Tuning a nanobody against ribosomal protein bS16

Our target is the bacterial small ribosomal subunit protein bS16: MVKIRLKRMGSKFRPVYKIVAADARAPRDGKIIEALGHYNPKTKELVLNKELVSKWLSLGAKPTDTVTSLLKKQK

Our starting binder is this nanobody: QVQLVETGGGLVQPGGSLRLSCTASGFISDYFPWTWYRQAPGKQRELVAVISFNGRSTNYTDSVRGRFTISRDNTKNMVYLQMNSLKPEDTAVYYCNVKFDDSWGQGTQVTVSS

Backbone model:
């Protein structure tokens, strides 16, 4: 099963996240299948590859609750 | 809030065809795929077909593959389900939904009976 989740990047005091497609069995910090964008929770900057995200969702990838919330507000 | 309206259902003989339409109004994320579900009496709602927002990716449950086609009109906020070679097993209320959205319409009844 493929999930769409956040992968932490940057320092522990200034975290920035990648948004990634990854196998659900993979460790949280393990290999990813594909990078889909990035998110900065401090500035609220969200950058997404719309075509890739939409492709993975239509193929049955399951976004985490956090990713789902971010996507619900995007046009 | 998202409002969904399904149309195009009806009574049809086995082997016949119907085209269902789904119209949505309100705010809808462009990331979530559109789906058709169906629910037969006494059964749980099941996924029938999925289309990505840009129309480039589709998928179908095995029992309808090759007979049903999901499509969308990129100039309108509409999604379609073309149903060919209909069987009595296809009898159900059909619902469209934006995947990961909790809003549901009333659905449209499809009845396949000789």
């Amino acid at each position: 099963m493929v999930k769409i989740r956040l992968k932490r990047m940057g320092s522990k005091f200034r975290p920035v996240y990648k948004i990634v497609a990854a196998d659900a069995r993979a460790p949280r910090d393990g290999k990813i299948i594909e990078a889909l964008g990035h998110y900065n929770p401090k500035t609220k900057e969200l950058v997404l590859n719309k075509e890739l995200v939409s492709k993975w969702l239509s193929l049955g990838a399951k976004p985490t609750d956090t990713v789902t919330s971010l996507l619900k507000k995007q046009k | 809030q998202v409002q969904l309206v399904e149309t195009g259902g009806g009574l049809v003989q086995p082997g016949g065809s119907l085209r269902l339409s789904c119209t949505a109004s309100g705010f809808i994320s462009d990331y979530f795929p559109w789906t058709w579900y169906r629910q037969a009496p006494g059964k749980q709602r099941e996924l029938v077909a999925v289309i990505s927002f840009n129309g480039r990716s589709t998928n179908y449950t095995d029992s309808v593959r090759g007979r049903f086609t999901i499509s969308r009109d990129n100039t309108k906020n509409m999604v379609y389900l073309q149903m060919n070679s209909l069987k009595p097993e296809d009898t159900a209320v059909y619902y469209c939904n934006v995947k990961f959205d909790d809003s549901w319409g009333q659905g449209t009844q499809v009845t396949v009976s000789s």

The site is mostly helical: one stretch of the target runs from K50 to L59, and another carries T68, L71 and K72, with L48, P63, Q74 and K75 nearby. Residues are numbered sequentially along each chain, without an antibody scheme. All structures and binding effects here come from a prediction model, and none is measured. We compare each mutant with the reference, the best design so far.

We begin with Y31Q+F53I+S57D, which shows poorer predicted binding. In the starting binder, Y31 lies among target L48, K50, V53, L71 and Q74, F53 rests against target K50 and S54, and S57 grazes the surface. The mutant cannot be placed confidently. Losing two aromatic rings may be the reason, but we cannot separate the substitutions.

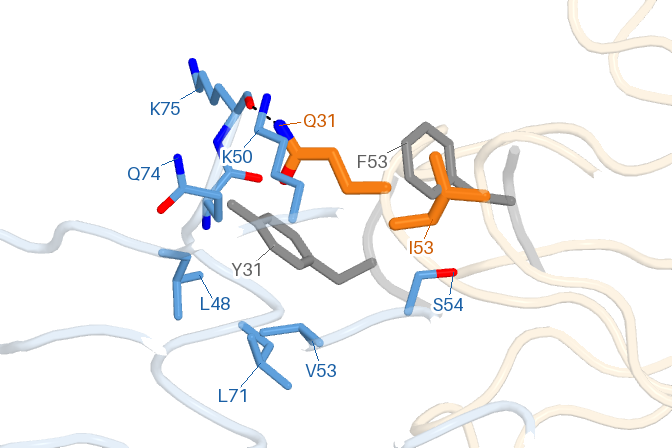
Y31Q and F53I near target L48, K50, S54 and L71, with old side chains gray, new ones orange and target residues blue. Dashes in these pictures mark polar contacts in a single prediction; some don't hold up in repeat predictions, and the text doesn't count them.

The F100Y mutant is predicted to bind about as well as the start. This CDR3 ring keeps its contact with target P63 and trades target L57 for a hydrogen bond to the backbone of target A61. The exchange seems even, and we keep phenylalanine.

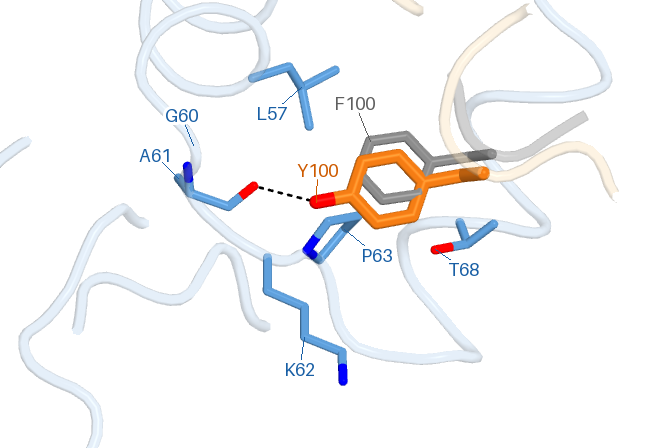
F100Y beside target L57, A61 and P63.

With S29T, predicted recognition of the target is poorer. The CDR1 serine hydrogen-bonds to the backbone of target L71 and Q74, whereas threonine leaves the model unsure where the binder sits. Perhaps the extra methyl crowds that close approach.

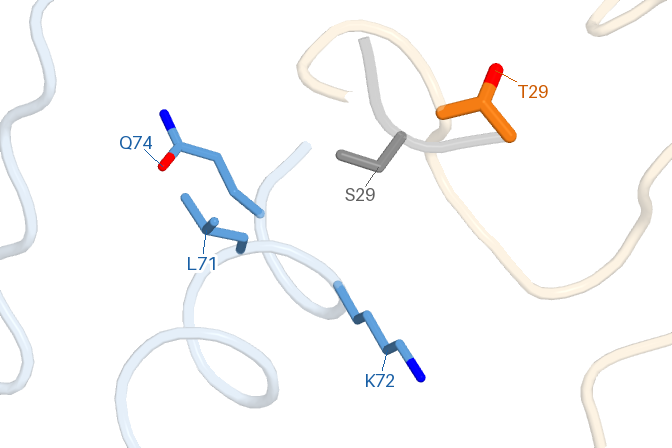
S29T beside target L71, K72 and Q74.

S57V shows better predicted binding. Where this CDR2 serine only brushes target K55 and S58, valine settles against both and reaches target L59. Its nonpolar surface probably suits the leucine and the hydrocarbon stem of the lysine. This mutant becomes the reference.

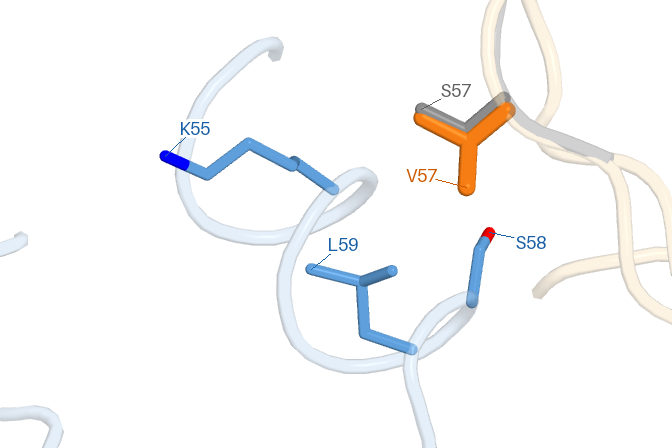
S57V with target K55, S58 and L59.

Next, F32L+F53H+K99L is predicted to bind the target far better. In CDR2, F53 leans on target K50, while its histidine replacement meets target E51 and hydrogen-bonds to target S54 through both side chain and backbone. In CDR3, K99 has no steady partner, but leucine finds target L57, a natural nonpolar match. In CDR1, L32 only skims a surface where F32 presses against target L57, L71 and K72.

The neighbors shift too. Binder S29 loses its hydrogen bonds, binder Y31 and S52 gain bonds to target L71 and S58 respectively, and binder F100 reaches target T68. The interface seems to resettle as a whole, and no single substitution can claim the gain. All three join V57 in the new reference.

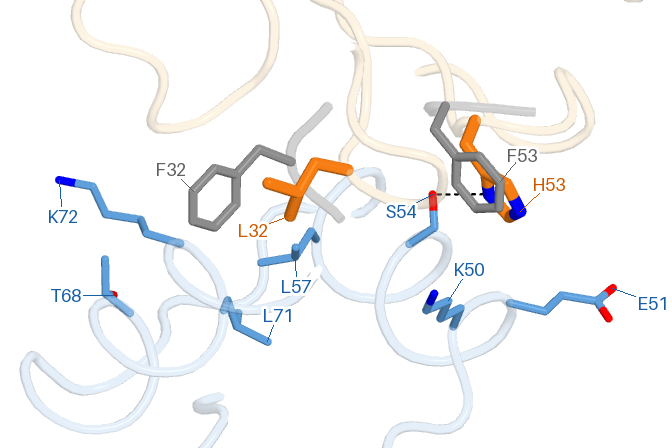
F53H and F32L with target E51, S54, L57 and L71.

In the D30Y mutant, computed recognition is poorer. The CDR1 aspartate forms a salt bridge with target K50, while tyrosine lies against target K75 instead. That contact, even with small gains elsewhere, apparently cannot replace the charge pair.

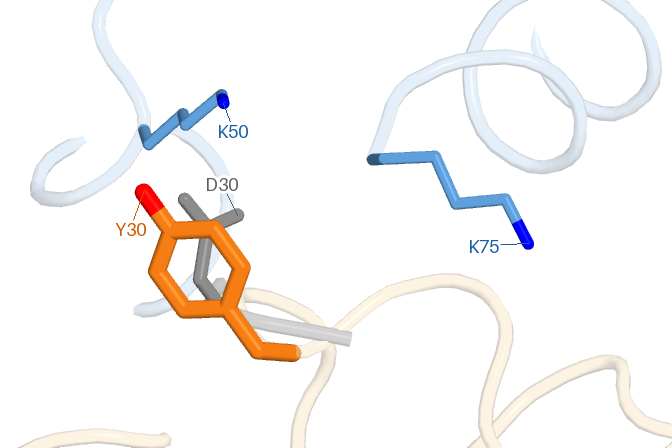
D30Y with target K50 and K75.

Y31L shows poorer modelled binding. Leucine preserves much of this CDR1 position's contact, including its backbone hydrogen bond to target S54. But it no longer reaches target L48 and has no hydroxyl for the backbone of target L71. Being hydrophobic, it seems, is only part of the job.

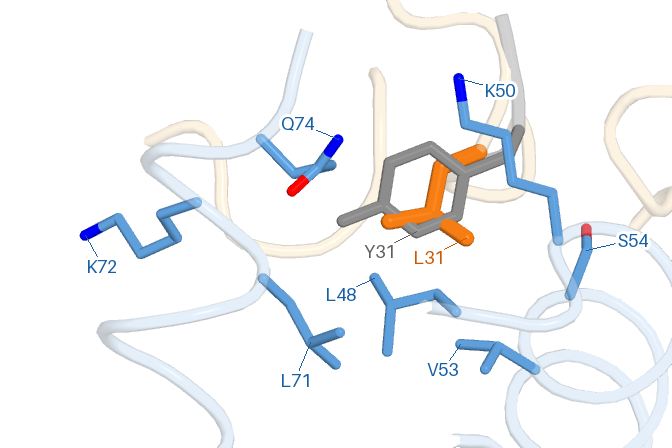
Y31L among target L48, V53, S54 and L71.

The F100I mutant is expected to bind the target worse. In the current reference, the ring spans target L57, P63, T68 and K72. Isoleucine gives up the first two, while gaining target L71 and a backbone hydrogen bond to target K72. A broad ring probably covers this patch better than a short, branched chain.

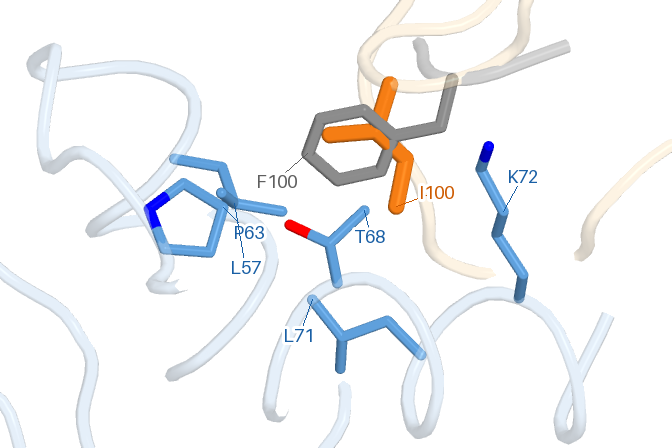
F100I among target L57, P63, T68, L71 and K72.

With V57Y, predicted recognition is essentially intact. Valine touches target K55, S58 and L59, and tyrosine retains only the lysine. Covering that lysine may be enough, which would explain why both do well where serine does less. Valine stays.

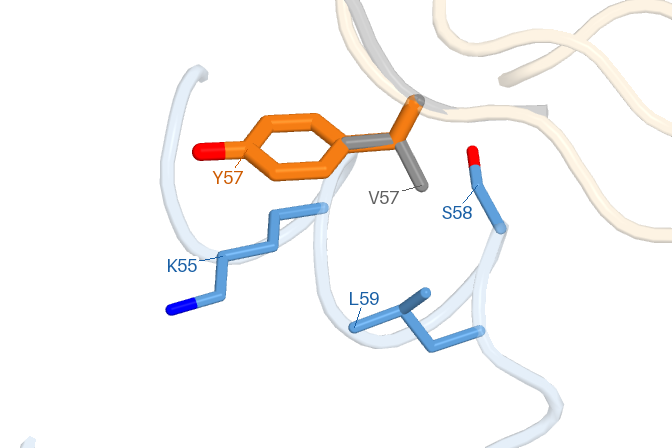
V57Y beside target K55, S58 and L59.

F27N+D30Y+S52R shows far poorer predicted binding. In CDR1, N27 loosens the contact with target K75, and Y30 forfeits the salt bridge to target K50. In CDR2, R52 gains a salt bridge to target E51, but the serine's backbone hydrogen bond to target S58 goes, and binder H53 loses part of its hold on target S54. An attractive new charge pair can evidently accompany a large net loss.

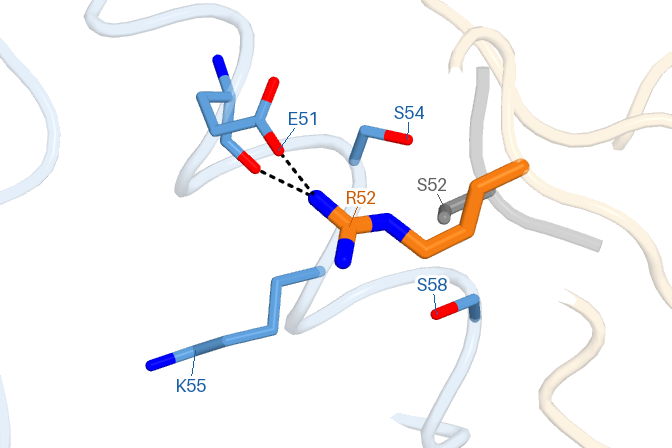
S52R with target E51, S54, K55 and S58.

F27W is predicted to bind about as well as the reference. Phenylalanine rests on K75, the target's last residue, while tryptophan only grazes it and target Q74. The larger ring appears to find nothing useful at this edge, and it is not carried forward.

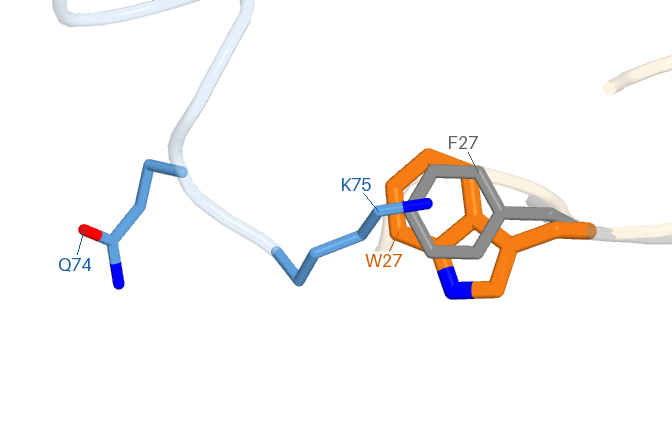
F27W near target Q74 and K75.

In the F27L mutant, modelled recognition is about the same. Leucine takes over the contact with target K75, suggesting that an aromatic ring is optional here. The reference keeps F27.

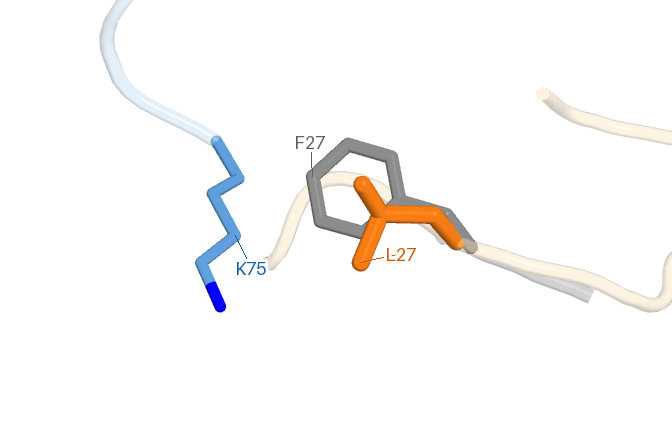
F27L beside target K75.

N54D+N59E+L99M shows roughly unchanged predicted binding. In CDR2, D54 loses the asparagine's faint contact with target E51, while E59 sits more firmly against target L59. Methionine, like leucine, meets target L57. Binder H53 also loses its side-chain hydrogen bond to target S54, so that bond may be dispensable, or its loss offset. The reference stands.

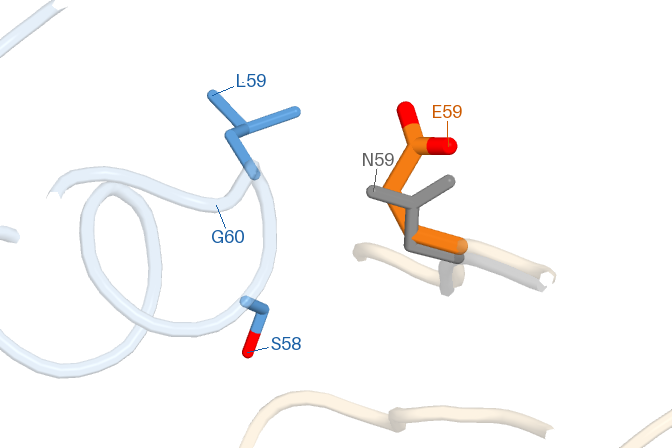
N59E near target S58, L59 and G60.

The N59Y mutant is computed to bind far worse. Asparagine only skims target S58, L59 and G60, and tyrosine skims just the serine, so local contacts do not explain the drop. Farther away, binder Y31 loses its hydrogen bonds to target S54 and L71, hinting that the bulky ring shifts the whole binder.

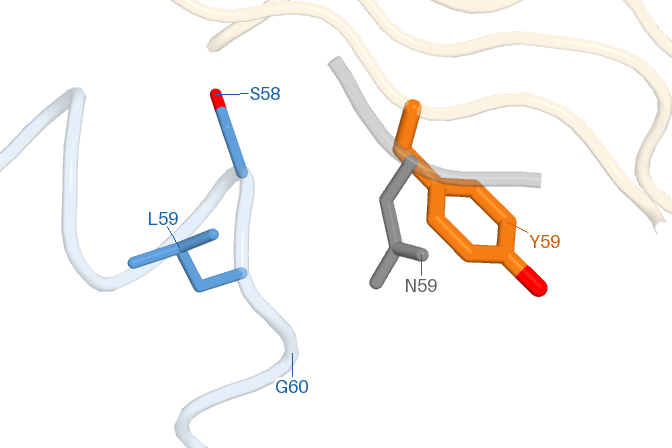
N59Y near target S58, L59 and G60.

With V57Y+L99M+F100G, predicted recognition is far poorer. Y57 moves from target S58 and L59 toward E51 and S54, and M99 adds target P63 to its contact with L57. Glycine offers only a backbone hydrogen bond to target K72, and binder Y31 loses its hydrogen bonds. Since the first two substitutions are tolerated in other mutants, suspicion falls on the missing ring.

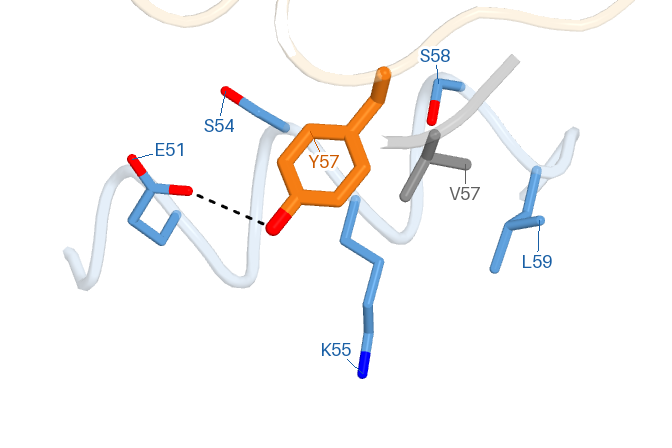
V57Y with target E51, S54 and K55.

F100G alone shows far poorer predicted binding. With no side chain here to cover target L57, P63, T68 and K72, the model finds no reliable arrangement for the complex. Removing the ring is therefore enough for a large computed loss.

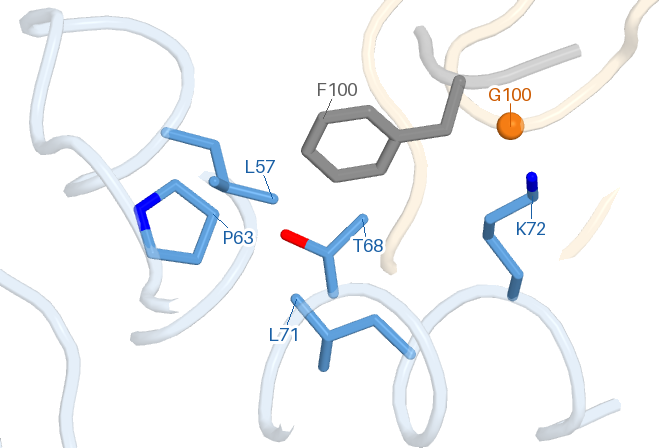
F100G laid onto the reference's pose, with target L57, P63, T68 and K72.

D30G+Y31R+V57A is expected to bind the target far worse, and its placement is uncertain. It removes the partner of target K50, trims the side chain facing target K55, and puts a positive charge where tyrosine lies among target L48, K50, V53 and L71. Any of these could contribute.

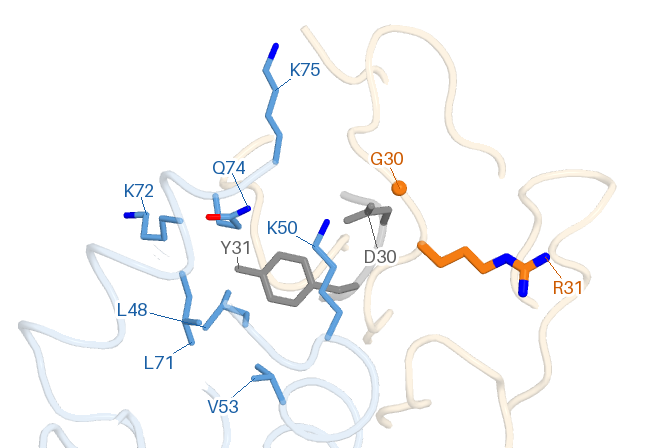
Y31R and D30G laid onto the reference's pose, with target L48, K50, V53 and L71.

In F27Y+Y31R+P33M, computed recognition is far poorer, and no trustworthy complex emerges. Binder position 27, beside target K75, has tolerated other large residues. Likelier causes are the arginine in a largely nonpolar site and the loss of the CDR1 proline, which touches target L57 and S58 and may stiffen the loop.

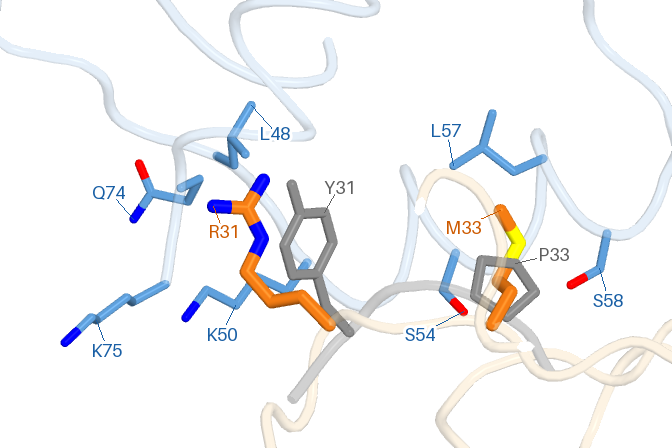
Y31R and P33M laid onto the reference's pose, with target L48, K50, L57 and S58.

P33S+S52E+V57I shows far poorer predicted binding. All three original residues contact target S58, and with them replaced the model cannot dock the binder convincingly. The loop may loosen, or the glutamate may be repelled by target E51, but this mutant isolates neither effect.

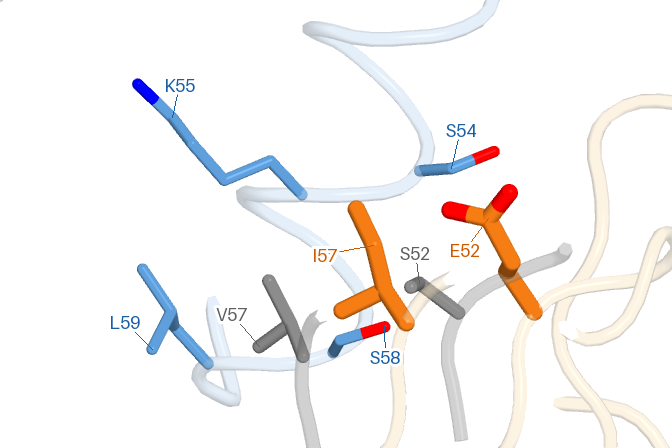
V57I and S52E with target S54, K55, S58 and L59.

The best design overall is thus F32L+F53H+S57V+K99L. It is predicted to bind far better than the start, with moderate confidence in the modelled interface.

Here is its sequence: QVQLVETGGGLVQPGGSLRLSCTASGFISDYLPWTWYRQAPGKQRELVAVISHNGRVTNYTDSVRGRFTISRDNTKNMVYLQMNSLKPEDTAVYYCNVLFDDSWGQGTQVTVSS

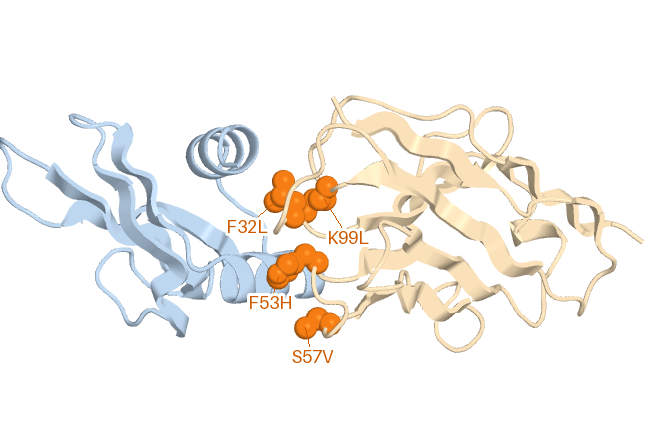
The whole final complex, with the target pale blue, the binder pale orange and side chains that differ from the start as orange spheres.

So what does this target want from a binder? The predictions favor two aromatic anchors. One is tyrosine at binder position 31, reaching target L48 and hydrogen-bonding to the backbone of target L71. The other is a ring at binder position 100, spread over target L57, P63, T68 and K72. They also favor an acidic residue at 30 opposite target K50, and nonpolar bulk such as valine at 57 against target K55.

Binder L32, H53 and L99 are favored as a set, with a polar ring facing target S54 and a nonpolar chain facing target L57. Binder P33, V50 and S52 gather around target S58, and binder R56 and D102 form salt bridges with target E51 and K72 respectively, though none of these is tested alone. Binder position 27 accepts several large hydrophobic residues.

The predictions argue against swapping either anchor for a smaller side chain, giving up the charge at binder position 30, or putting tyrosine at 59, and, in the starting design at least, against threonine at 29. Combinations that bring a charge to binder position 31 or 52 also fare badly in the model.